# Edits to a minibinder against a Helicobacter pylori periplasmic binding family protein

Target sequence: MDNFGLKYVKFGRADISVEKIVKENPEIIFIWWISPLSPEDVLNNPKFSTIKAIKNKQVYKLPTMDIGGPRAPLISLYIALKAHPEAFKGVDINAMIKDYYKVVFGLNDTEIEPFLWH

Starting binder sequence: MFILLINKKKEDGKDTYEFKFYMSKEDFKDDDDIKASEVIIPYNKNASPKEILELISEALKKAQ

All structures and binding outcomes described here were computed rather than measured.

## 1. D31P

Binder loop residue D31 had no consistent target contact. Proline left predicted binding essentially unchanged. It lay against target Y8 and D15, and binder D32 hydrogen-bonded to Y8, without evident benefit. The starting binder remained the working design.

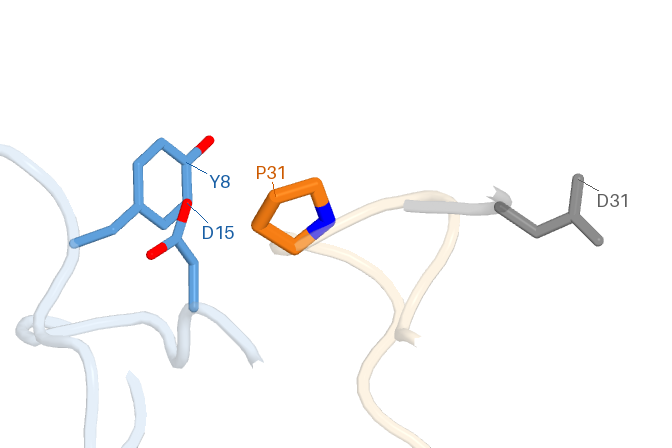
D31P near target Y8 and D15, with the old binder overlaid on the new pose (old side chain gray, new orange, target blue). These views use one predicted model apiece and draw its polar contacts as dashes; the text follows the consensus of the predictions, so the two can differ.

## 2. K45D

Binder K45, also in a loop, had no lasting contact either. The calculation was indifferent to reversing its charge, probably because aspartate likewise stayed clear of the target. The edit was not kept.

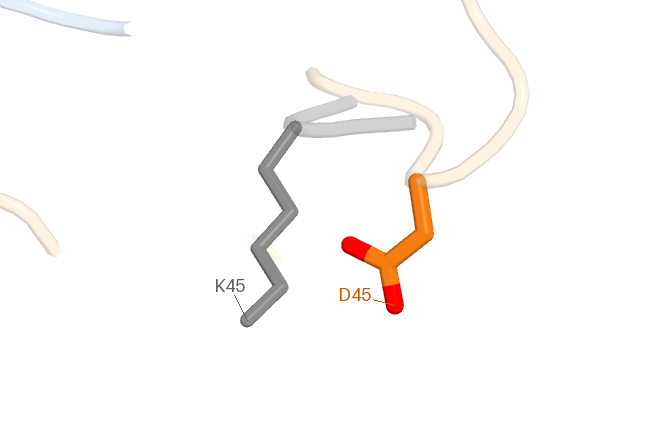
K45D, with the old binder overlaid on the new pose and no target residue near enough to draw.

## 3. L4W/L5W/K45S

In the binder's first strand, L4 rested on target F30 and I79, and L5 on E24 and P26; K45 was uninvolved. This mutant was disfavored by the calculation and dropped. Binder W4 reached target W32, L62 and I67, and W5 added I16, but the binder moved. Adjacent bulky rings may have fitted poorly, although neither was tested alone.

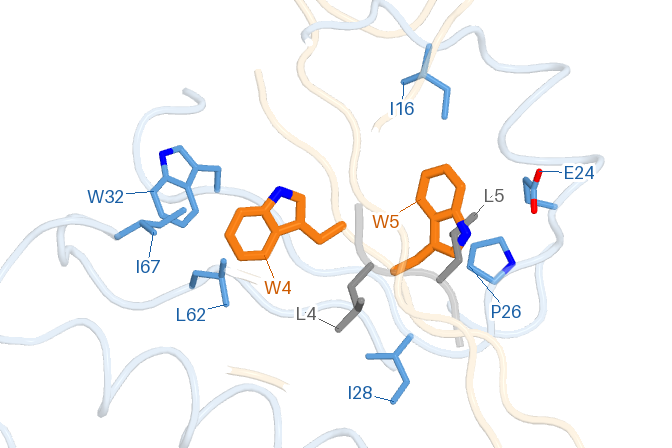
L4W and L5W among target I16, E24, P26, I28, W32, L62 and I67.

## 4. K29S

Binder loop residue K29 did not reliably touch the target. Serine was expected neither to help nor to hurt, and was not retained. In an altered pose, its backbone hydrogen-bonded with target I16, S17 and V18, perhaps merely exchanging one arrangement for a comparable one.

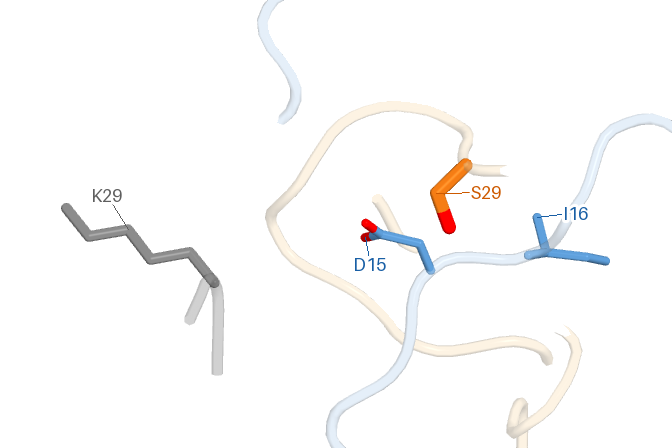
K29S near target D15 and I16, with the old binder overlaid on the new pose.

## 5. M1W/F19M/A47G

Binder M1 grazed target F11 and W32, second-strand F19 contacted I79, and loop residue A47 brushed A87. Predicted binding stayed about level, so the edits were set aside. The binder repositioned, with W1 against target W32, M19 against H84 and G47 still skimming A87. Gains and losses may have cancelled.

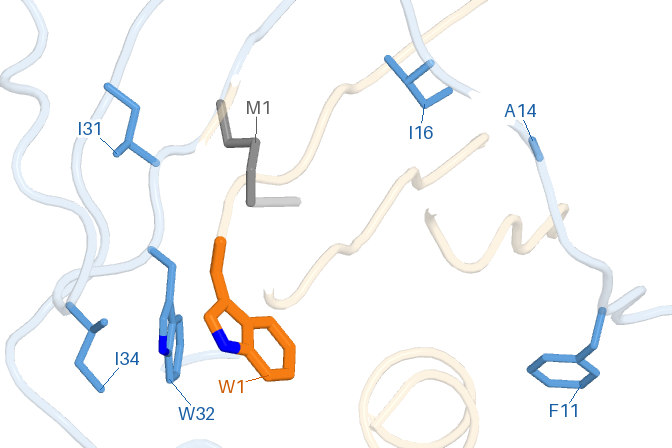
M1W with target F11, A14, I16, I31, W32 and I34.

## 6. Y43W

Binder loop residue Y43 leaned on target H84. The modelled interface was about as good with tryptophan, and tyrosine stayed. The new ring preserved the contact and hydrogen-bonded to H84, suggesting that either aromatic residue sufficed.

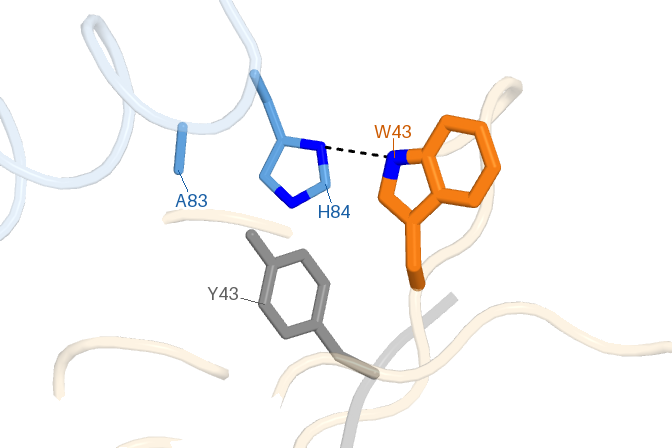
Y43W beside target A83 and H84.

## 7. D32S/K45H/I56E

Binder D32 and K45 lacked stable contacts, whereas I56, in the helix, sat against target S76, I79 and A80. The mutant was predicted to bind far more weakly and was discarded. No reliable pose emerged. Placing glutamate against a largely nonpolar surface, where it would lose water without gaining a charged partner, was the likeliest cause, though it was not isolated.

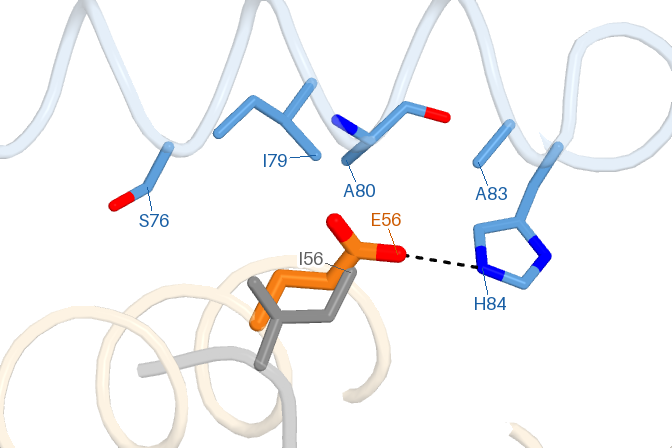
I56E with target S76, I79, A80, A83 and H84.

## 8. M1W/P49D/I52Q

Binder M1 lightly touched target F11 and W32; in the helix, P49 met target F88, and I52 met H84 and F88. Together the edits were predicted to destabilize the complex severely, and none was kept. The binder could not be placed with confidence. Because M1W had been tolerated in mutant 5, suspicion fell on the polar replacements facing target F88.

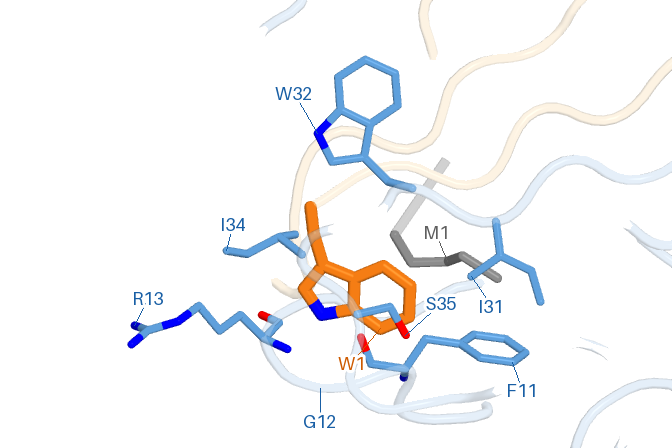
M1W near target F11, G12, R13, I31, W32, I34 and S35, with the mutant overlaid on the earlier pose.

## 9. F2E

Binder F2, in the first strand, lay against target W32. With glutamate the modelled interface improved, and this mutant became the working design. E2 contacted target F11, R13 and A14, formed a salt bridge and a hydrogen bond to the backbone of R13, and paired backbone to backbone with W32. Binder D33 also gained a salt bridge with target K20. The target loop's arginine and available backbone groups probably suited a carboxylate better than a phenyl ring.

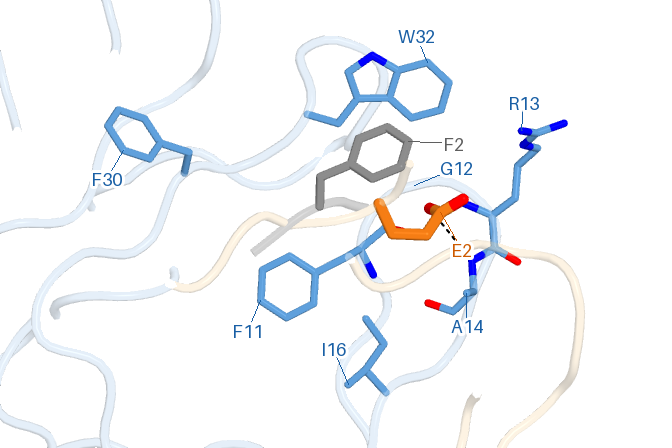
F2E among target F11, G12, R13, A14, I16, F30 and W32.

## 10. F19K/Y22I/A47D

In the binder's second strand, F19 had originally contacted target I79, and Y22 had covered I16 and K20; A47 had grazed A87. The calculation strongly disfavored this combination, which was abandoned. It yielded no dependable pose. Either new charge, or the loss of the tyrosine ring, could have been responsible.

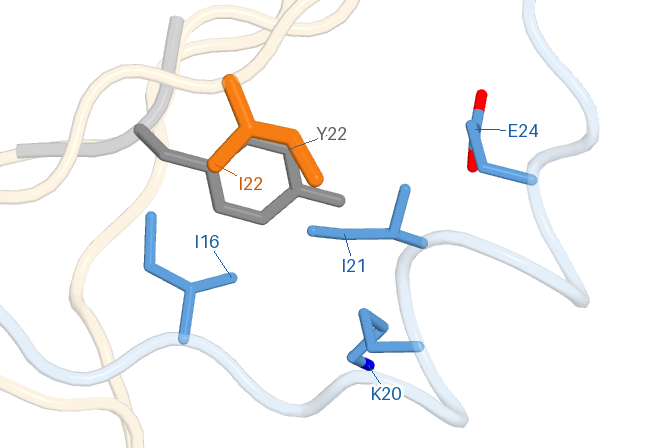
Y22I near target I16, K20, I21 and E24, with the mutant overlaid on the earlier pose.

## 11. L53M

Binder helix residue L53 nestled against target S76, L77 and F88. Methionine made no appreciable difference to predicted binding and was not adopted. It retained only the L77 contact, so this flexible side chain of similar size apparently offered no better fit.

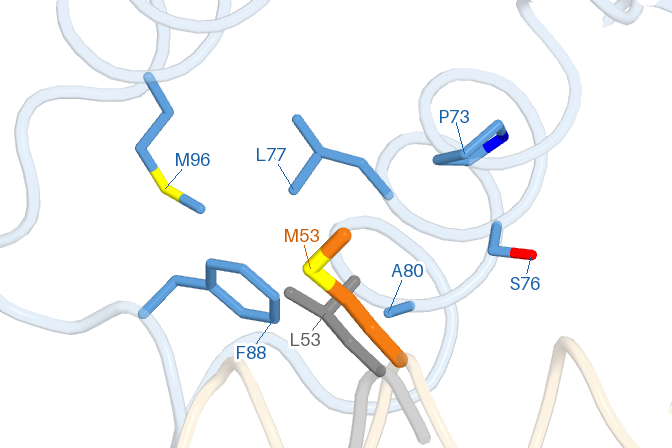
L53M with target P73, S76, L77, A80, F88 and M96.

## 12. I6K

Binder I6, in the first strand, rested on target F30 and made backbone hydrogen bonds with E27 and I28. Lysine was expected to hurt, so isoleucine remained. K6 lay instead against target A83 and H84, the binder shifted, and those backbone bonds disappeared. A β-branched, nonpolar residue probably held the strand pairing better than a flexible, charged one.

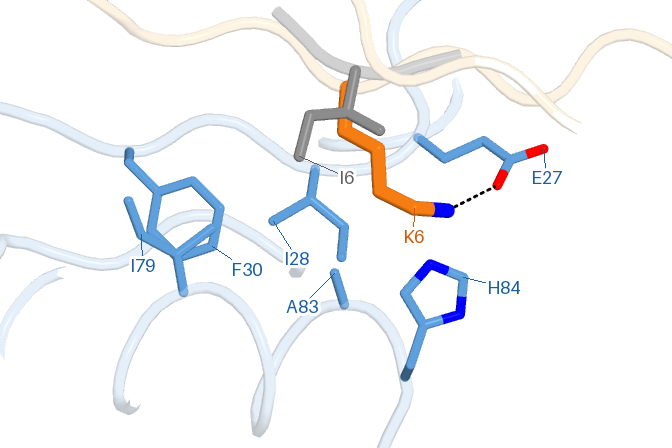
I6K with target E27, I28, F30, I79, A83 and H84.

## 13. L53W

Binder L53, still against target S76, L77 and F88, was changed to tryptophan. The mutant was predicted to bind more tightly and replaced the working design. W53 kept S76 and L77, extended to target P73, M96 and Y100, and hydrogen-bonded to the P73 backbone. The indole seemingly filled space that leucine and methionine had left open, while supplying a donor that both lacked.

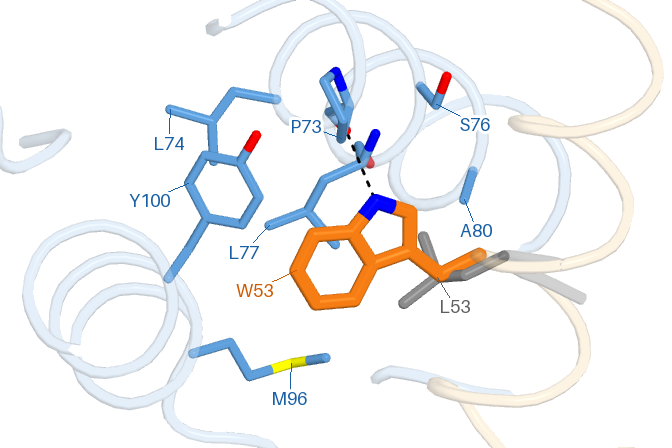
L53W among target P73, L74, S76, L77, A80, M96 and Y100.

## 14. L5A

Binder L5 spanned target E24, P26 and I29 from the first strand. The modelled interface deteriorated sharply with alanine, and the edit was rejected. Only the P26 contact survived, the pose moved, and binder E2 and I3 also lost contacts. Leucine's bulk probably helped to seat the whole strand.

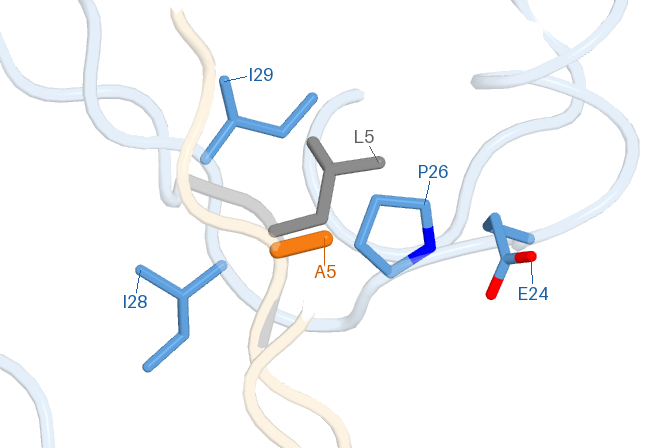
L5A facing target E24, P26, I28 and I29.

## 15. M23F/A36E/S57H

Binder M23 and A36, in the second and third strands, had no persistent contacts, while helix residue S57 hydrogen-bonded to target S76. The edits were predicted to stabilize the complex, and all entered the working design. Binder E36 formed a salt bridge with target K20; H57 kept the S76 hydrogen bond and lay against A72, P73 and S76; F23 only brushed I67. Charge pairing and broader helix contact were both plausible contributors, but could not be separated.

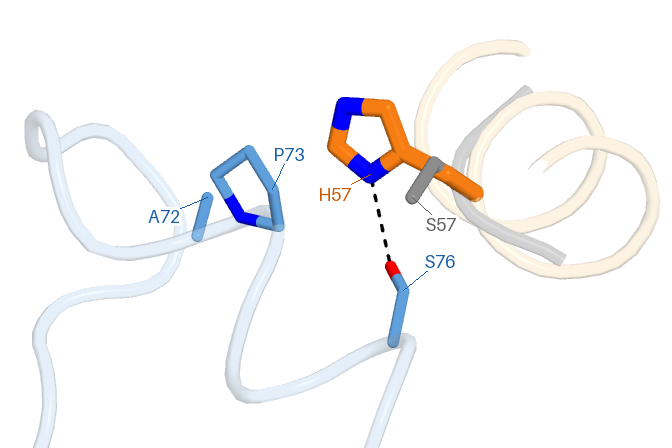
S57H beside target A72, P73 and S76.

## 16. I34V

Binder I34, in the third strand, touched target A14. Shortening it left the predicted binding much the same, and isoleucine was retained. Valine made only glancing contact with target A14 and D15, suggesting that the lost carbon mattered little.

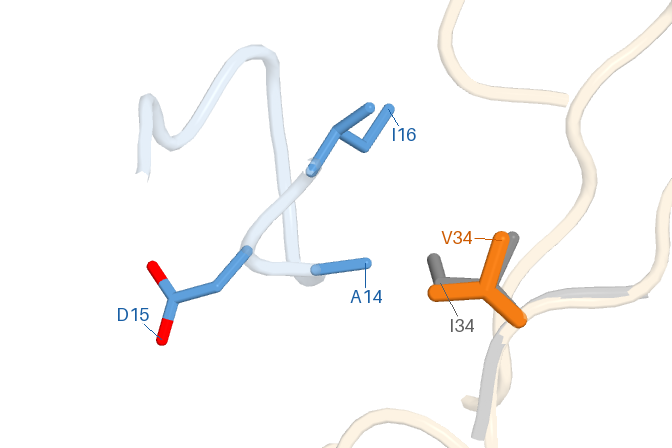
I34V near target A14, D15 and I16.

## 17. L5A

This edit was repeated in the updated working design, where binder L5 still covered target E24, P26 and I29. It was again expected to hurt greatly and was not kept. Alanine reached only P26, and the edits from mutant 15 evidently did not compensate for the lost packing.

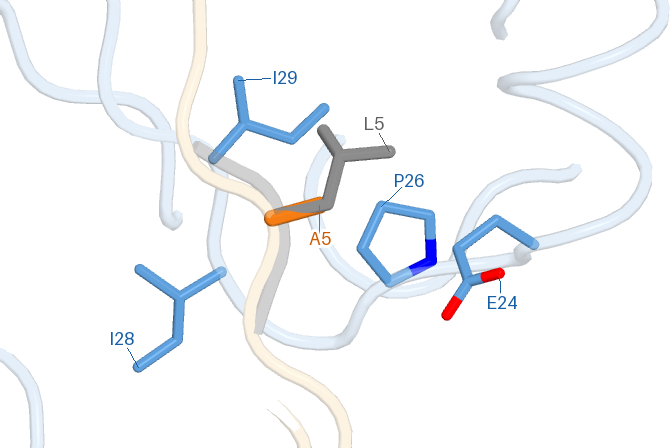
L5A with target E24, P26, I28 and I29.

## Final design and the target's preferences

The best design was mutant 15, carrying F2E/M23F/A36E/L53W/S57H. It had a confidently modelled interface and was predicted to bind far more tightly than the starting binder.

Final binder sequence: MEILLINKKKEDGKDTYEFKFYFSKEDFKDDDDIKESEVIIPYNKNASPKEIWELIHEALKKAQ

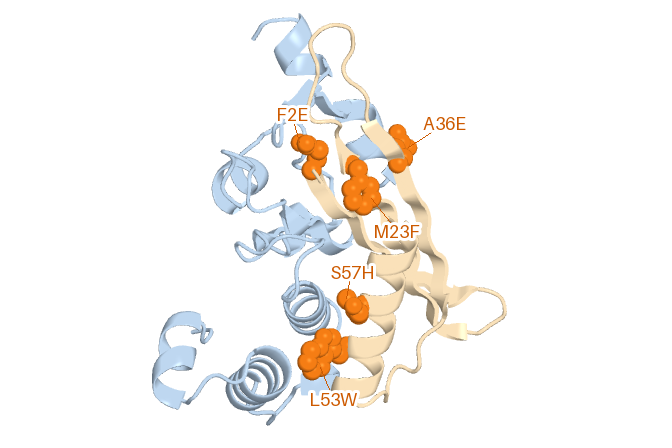
The final complex, with the target pale blue, the binder pale orange and side chains differing from the start shown as orange spheres.

The predictions favored a binder whose first strand paired with the target backbone at E27, I28, F30 and W32. Along that strand, they preferred glutamate at position 2, beside the target's G12–A14 loop, leucine at 5, over E24, P26 and I29, and isoleucine at 6, over F30.

In the binder helix, they favored tryptophan at 53, reaching target P73, M96 and Y100, with nonpolar P49, I52 and I56 covering the surface around I79, A80 and F88. Histidine at 57 and glutamate at 36, opposite target S76 and K20 respectively, were supported only as part of a combination.

The clearest edits to avoid were alanine at binder position 5 and lysine at 6. Combinations with paired tryptophans at 4 and 5, polar or charged residues at 49, 52 or 56, or F19K/Y22I/A47D were also disfavored. Single edits at binder positions 29, 31, 34, 43 and 45 made little predicted difference, even when they added contacts.